Nanobody design against a bacterial transposase

The target is a bacterial transposase, possibly a single domain of it: MTRPRSELVSPADTPYYHCVCRCVRRAFLCGEDRFTNTDYSHRKQWVLERLALLGEVFTIELCAYAVMSNHYHLVVHLNPKRAESLSDTEVAERWAKLFTWPIMVGRYLAGKLTTDAEKQVAIDIIQQWRERLSDISWYMRCLNEHIARKANEEDKCKGRFWEGRFKSQAILDEAGLLACMTYVDLNPLRAGVVDTPEQSVDVSIH

The starting nanobody, numbered sequentially along its chain: QVQLQESGGGLVQAGGSLRLSCAASGNTDSIRVMGWYRQAPGKEREFVAAITRGGITKYADSVKGRFTISRDNAKNTVYLQMNSLKPEDTAVYYCASKGRLYWGQGTQVTVSS

Folding the sequences together gives this model.
Amino acid sequence: MTRPRSELVSPADTPYYHCVCRCVRRAFLCGEDRFTNTDYSHRKQWVLERLALLGEVFTIELCAYAVMSNHYHLVVHLNPKRAESLSDTEVAERWAKLFTWPIMVGRYLAGKLTTDAEKQVAIDIIQQWRERLSDISWYMRCLNEHIARKANEEDKCKGRFWEGRFKSQAILDEAGLLACMTYVDLNPLRAGVVDTPEQSVDVSIH
Amino acid sequence: QVQLQESGGGLVQAGGSLRLSCAASGNTDSIRVMGWYRQAPGKEREFVAAITRGGITKYADSVKGRFTISRDNAKNTVYLQMNSLKPEDTAVYYCASKGRLYWGQGTQVTVSS
């Protein structure tokens, strides 16, 4: 079977990644479909809002993005050391922004577990989450599944939204980061991806 | 969430100088790249300059040699020193972080001839 992306590229070895994900041919990520006169521009906002939430949960920094009509690009920095520095409470609070806690974790953090065996179950769960907070495959899954679900609900469709797994390429240093950002900024010319303050995700414009 | 606050804009004669600042607050502990963009009336927003946490810089061709971007990582603040200003530099200048996901409100720079 195909190995997970995280097993092929270690976060400890390559701190920056350029990621690309493409919709199936009949799907639109954003912009206007001139053949059907349907405008999907609101979908860009879905991506931006989800990226903002993921930035509060994961120890993964968004360095650049472009959202085009049928695909998107991300440039991200993975920070496993930051994830290791978080307390169990901090990890669980971040995780709760996306998922509900198992009862055992809630009881553990409230100091209500009485046995070492129960405590260890909760600790193991939290440690699993801690590892996921810097895992690029988990990050991309949380993004892609969210967008696919919203698009399928809107289109009243049950088929695939994404063509396949995201593609990624490691970026080894900051000079490479800026070069990749320039490439990403120029690549979406046909999509007109020029952001304004009014289009920023939940950022207070003051 | 990241909040960005620009300052330092104003009115200046051609050939003059201004220094813009952008202070970031909120979830700033891993901001890797910050940049400046500008938008003149009736035109699209354009890239001006960017700087990495390690100090690697990039400039738009139209400002090379006249503008200098710098950052203070301890303060999460980025600066844009603008020298030899021209009327065509007149615009609202915006600071951006986290891949242009977060923007400031902008600061007006007006260069009189």

All structures and effects on binding are computed estimates, untested by experiment.

As long as T52K/Y102L is included, the binder is predicted to fall far short of the parent sequence, here the starting design. Binder T52 hydrogen-bonds to target E174 and rests against L178, while binder Y102 only grazes the target. The variant has no reliable pose, so neither edit can be singled out.

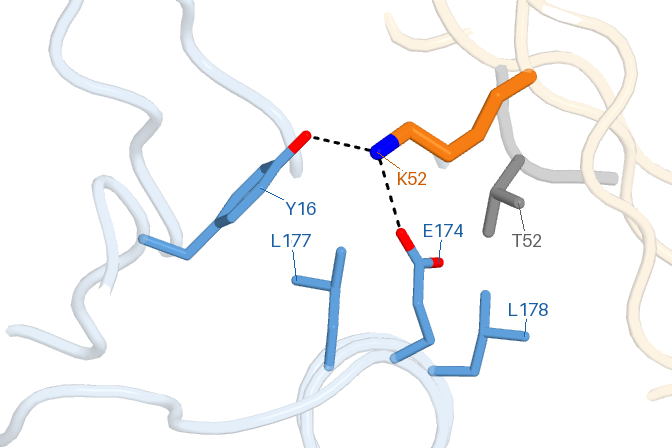
T52K near target Y16, E174, L177 and L178, with the old side chain gray, the new one orange and target residues blue. Each close-up shows one of several predicted models, with close polar atoms joined by dashes; the text counts only contacts that most of the models share.

I56V/K58A classifies as affinity-enhancing in the prediction and becomes the parent sequence. Both CDR2 positions keep touching target L178; V56 adds target E174, while A58 gives up T182. Small nonpolar side chains may suit this helix face, though the edits share the credit.

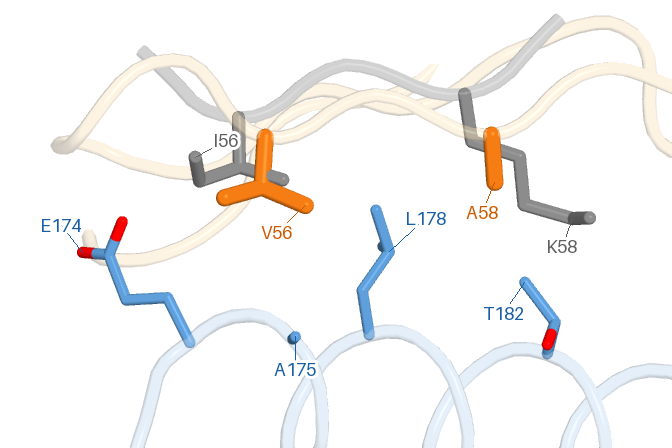
I56V/K58A beside target E174, L178 and T182.

The thing to know about I31Y/G54T/R100F is that it greatly weakens the modeled interaction. No dependable pose emerges. In the parent sequence, the backbones of I31 and G54 hydrogen-bond to target E61 and E174, respectively, and R100 forms a salt bridge with target D185. Phenylalanine cannot replace that charge pair, a plausible but unisolated cause.

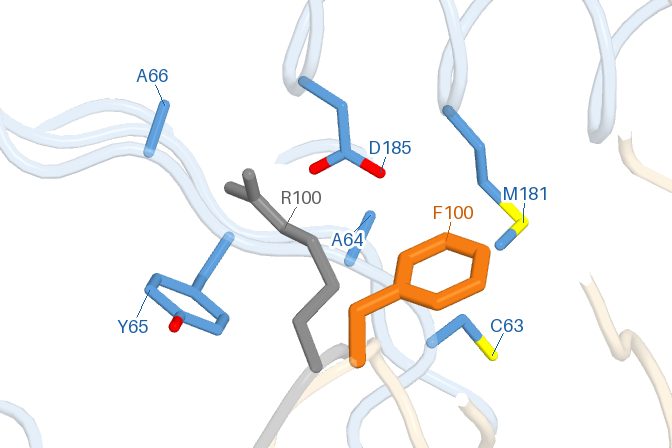
R100F near target Y65, M181 and D185.

Versus the parent sequence, the S30N/R32Y variant is predicted to be the stronger binder, and it is carried forward. Where S30 only brushed target E61, N30 hydrogen-bonds to the backbone of target G55 and F58. Y32 keeps the arginine's packing against target Y16, E61, C63 and H77, extends it to E174 and L177, and hydrogen-bonds to Y16 and E174. A ring with a hydroxyl seems suited to this partly polar, partly greasy patch. The pose also shifts, pairing binder R53 with target E61.

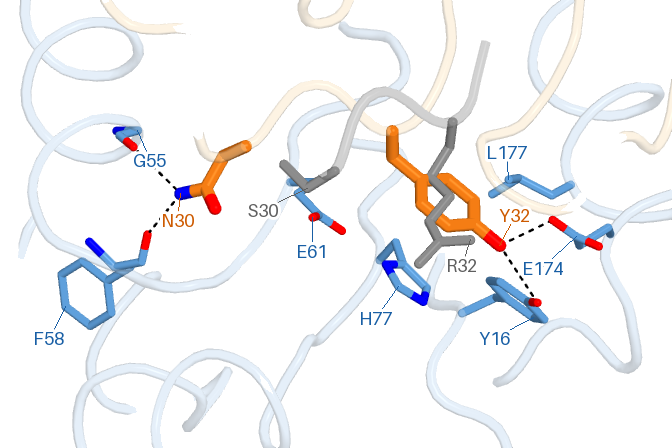
S30N/R32Y among target Y16, G55, F58, E61, H77, E174 and L177.

With the parent sequence as the baseline, A58I leaves predicted affinity about level, and A58 stays. Isoleucine reaches target T182 as well as L178, and nearby CDR1 hydrogen bonds are both gained and lost. Extra bulk here appears tolerated but unrewarded.

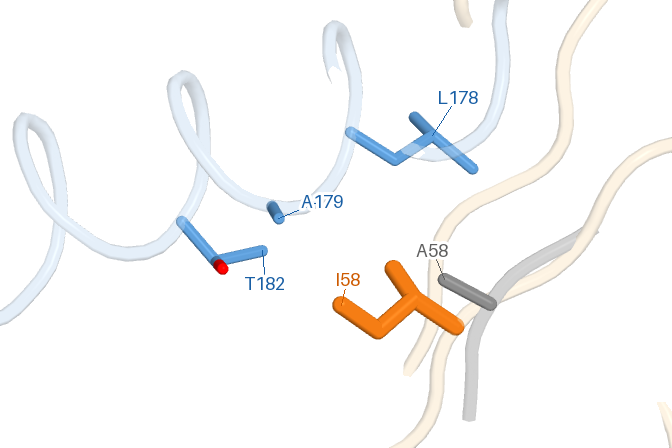
A58I beside target L178, A179 and T182.

Should L101D be adopted, the target is expected to be held far more weakly. Binder L101, in CDR3, nestles among target L48, L51, A52, L62 and Y65. Aspartate yields no credible pose, probably because burying a charge in this hydrophobic pocket is costly.

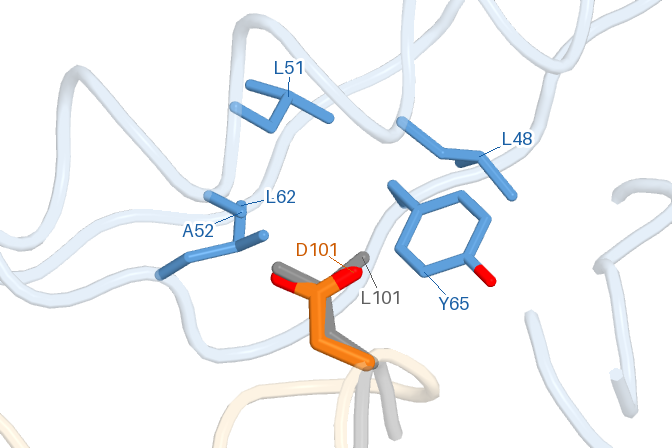
L101D, laid onto the earlier pose, among target L48, L51, A52, L62 and Y65.

As long as L101K is included, the binder is predicted to underperform the parent sequence badly. Lysine has a longer hydrocarbon stem and the opposite charge to aspartate, yet it too leaves the pose undetermined. The leucine's pocket apparently rejects charge of either sign.

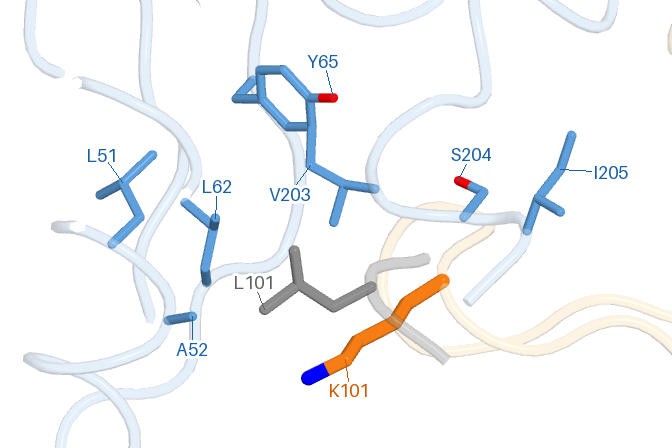
L101K near target L51, A52, L62 and Y65.

The D29S edit is classed as enhancing computed affinity and joins the parent sequence. Binder D29 forms salt bridges with target R82 and R94, whereas serine only skims E61 and R82. The contacts do not explain the gain, a reminder that a modeled salt bridge need not be a net benefit.

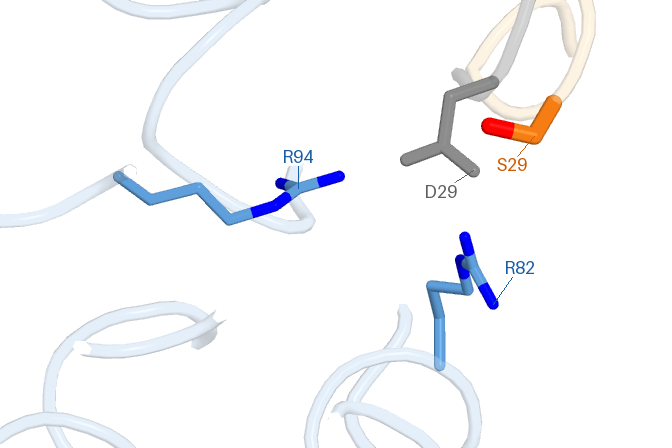
D29S beside target R82 and R94.

The thing to know about Y32K/K98F is that it sharply weakens the predicted interaction. Binder K32 trades the tyrosine's broad packing and hydrogen bonds for a salt bridge with target E61, which binder R53 loses as the pose moves. F98 reaches target T182 and D185, where K98 only grazed L62. Losing the tyrosine probably costs more than these contacts return.

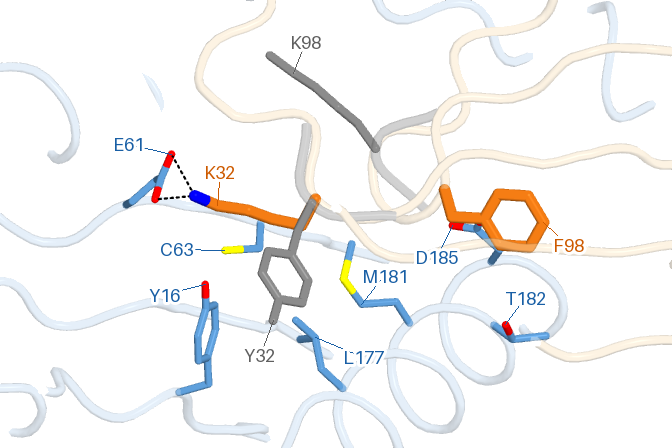
Y32K/K98F near target Y16, E61, C63, T182 and D185, with the old binder laid onto the new pose.

Versus the parent sequence, S29D/G54T/V56R is expected to be much the weaker binder. D29 recovers its salt bridge with target R82, T54 adds a hydrogen bond to target E174, and R56 extends the valine's packing to target A175, all in a shifted pose. The added contacts do not account for the drop, although S29D undoes an earlier gain.

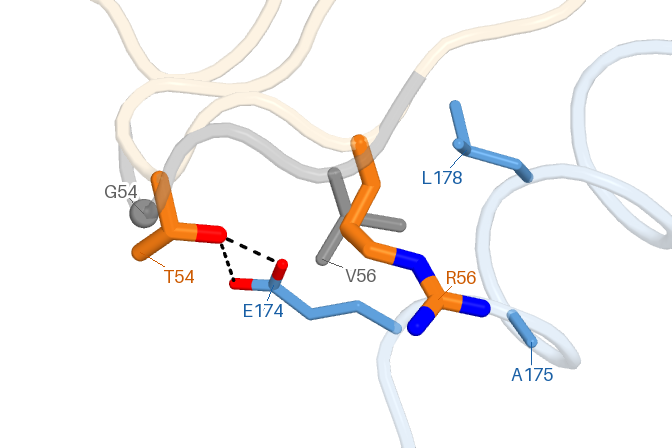
G54T/V56R against target E174, A175 and L178.

With the parent sequence as the baseline, N27D/N30A lowers predicted affinity steeply. Binder N27 lies lightly against target G55 and E56, while D27 makes no lasting contact, perhaps repelled by E56. A30 still touches target E61 but loses the hydrogen bond to the G55 backbone. The pose changes, and binder Y32 parts from target C63 and L177. Either edit could be responsible.

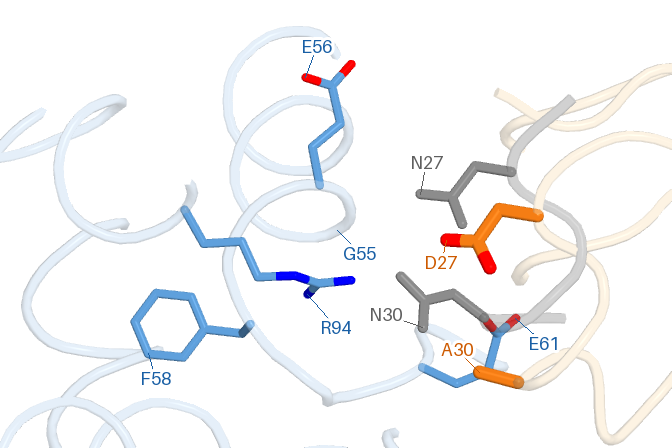
N27D/N30A near target G55, E56, F58 and E61.

Should N27P be adopted, the modeled hold on the target will be far weaker. A faint contact with target G55 and E56 becomes a faint one with R82, and binder V33 leaves target L178. These small changes hardly explain the loss; proline may restrict the shape of CDR1.

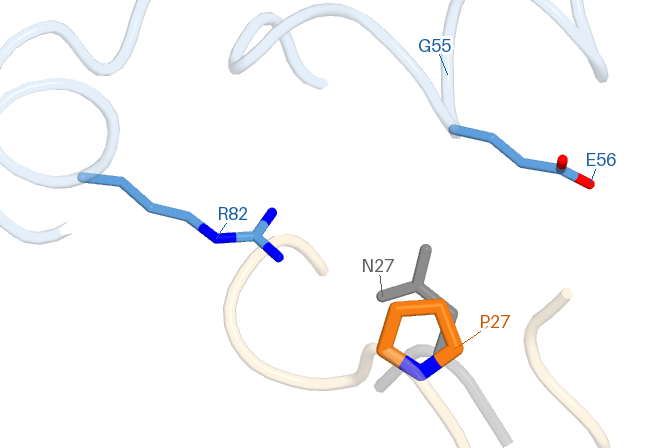
N27P near target G55, E56 and R82.

As long as S29N/Y102R is included, the binder is expected to trail the parent sequence by a wide margin. S29 is only just in contact with target E61 and R82, as is Y102 with target A52, and the variant cannot be placed with confidence. The contacts offer no explanation, though both variants that replace Y102 lose their pose.

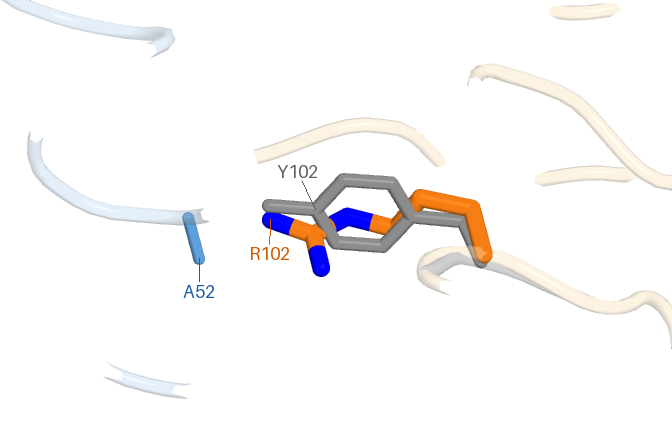
Y102R, laid onto the earlier pose, beside target A52.

T52H/K98F is classified as strongly affinity-reducing in the model. No trustworthy pose results. Histidine may fit poorly where T52 meets target E174 and L178, but phenylalanine in place of the lightly engaged K98 also featured in an earlier large loss, so the cause is ambiguous.

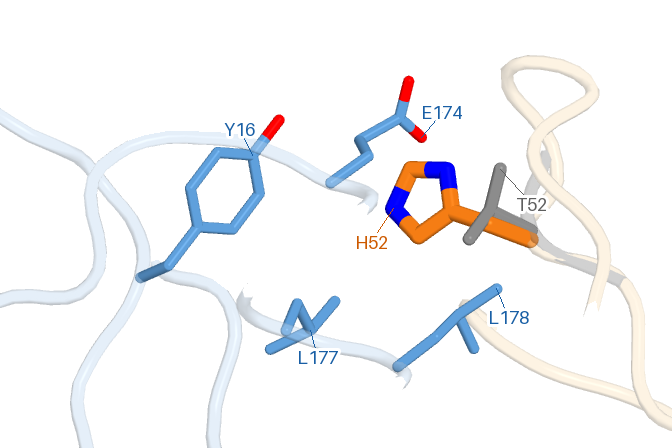
T52H, laid onto the earlier pose, near target Y16, E174, L177 and L178.

The thing to know about T57D/R100I is that it severely weakens the computed interaction. Binder T57 has only marginal contact with target L178, while R100 pairs with target D185 and hydrogen-bonds to the Y65 backbone. The pose becomes uncertain, as it did with R100F. Losing arginine is the likelier cause, although neither replacement is tested alone.

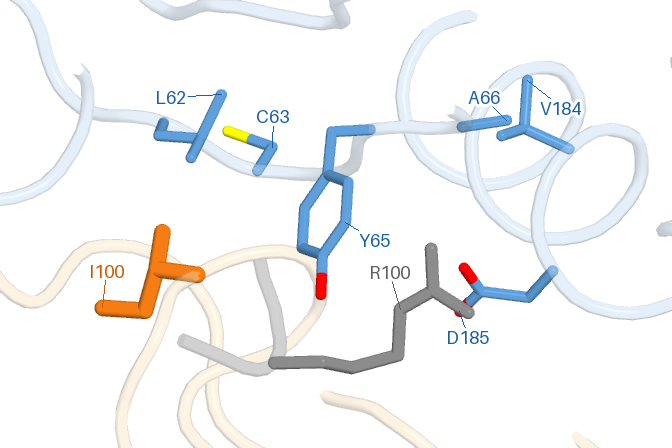
R100I, laid onto the earlier pose, near target C63, Y65 and D185.

Versus the parent sequence, N30S/Y32R is predicted to be by far the weaker binder. Restoring these starting residues shifts the pose. S30 loses the hydrogen bond to target G55, and R32 keeps target Y16, E61 and H77 but lets go of C63, E174 and L177. This supports the asparagine and tyrosine as a pair without separating their roles.

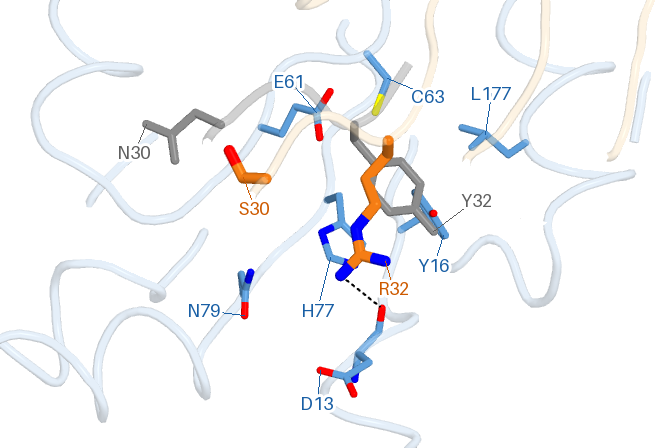
N30S/Y32R among target Y16, E61, C63, H77, N79 and L177.

With the parent sequence as the baseline, T52L/G54T/K98A raises predicted affinity, and all three edits are kept. L52 gives up threonine's hydrogen bond to target E174 but packs against L177 as well as E174 and L178. In the shifted pose, binder Y32 also releases E174, and T54 now hydrogen-bonds to it. A98, like the lysine, only grazes target L62. Positions 52 and 54 may be dividing the nonpolar and polar work, but no edit is isolated, and G54T also appears in two much poorer variants.

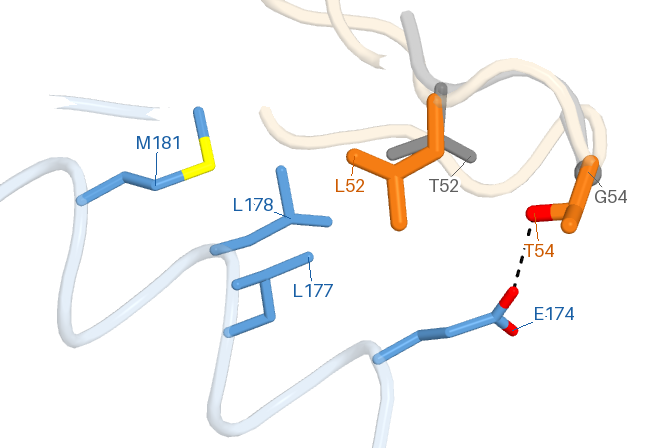
T52L/G54T against target E174, L177, L178 and M181.

This variant is the best overall, with a confidently modeled interface and far better predicted binding than the start. It carries D29S/S30N/R32Y/T52L/G54T/I56V/K58A/K98A.

The final sequence: QVQLQESGGGLVQAGGSLRLSCAASGNTSNIYVMGWYRQAPGKEREFVAAILRTGVTAYADSVKGRFTISRDNAKNTVYLQMNSLKPEDTAVYYCASAGRLYWGQGTQVTVSS

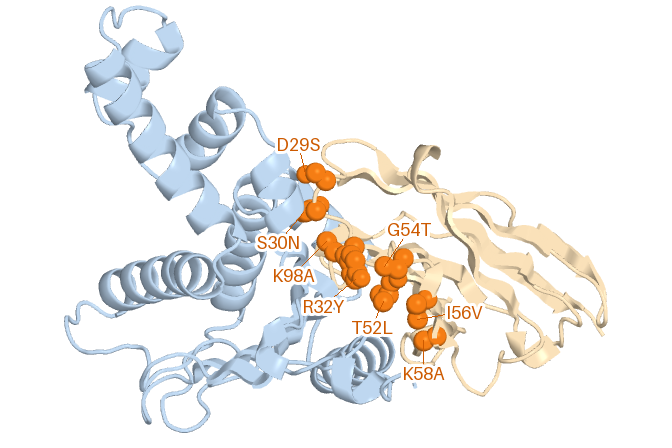
The final complex, with the target pale blue, the binder pale orange and side chains that differ from the start as orange spheres.

Against this target, the predictions favor a binder with leucine at 101, filling the pocket of target L48, L51, A52, L62 and Y65, and arginine at 100, meeting target D185 and the Y65 backbone. In CDR1 they favor tyrosine at 32, spread across target Y16, E61, C63, H77 and L177, together with asparagine at 30 and serine at 29. In CDR2 they favor nonpolar side chains at 52, 56 and 58 along the target helix bearing E174, L177 and L178, accompanied by a threonine at 54 that hydrogen-bonds to E174 and an arginine at 53 that pairs with target E61.

The clearest things to avoid, by these predictions, are charge at binder position 101 and proline at 27, with aspartate at 29 a smaller liability. Evidence from combined edits also argues against nonpolar replacements for R100, basic residues at 32, lysine or histidine at 52, phenylalanine at 98 and replacing Y102. Added contacts and salt bridges alone are a poor guide to predicted binding on this surface.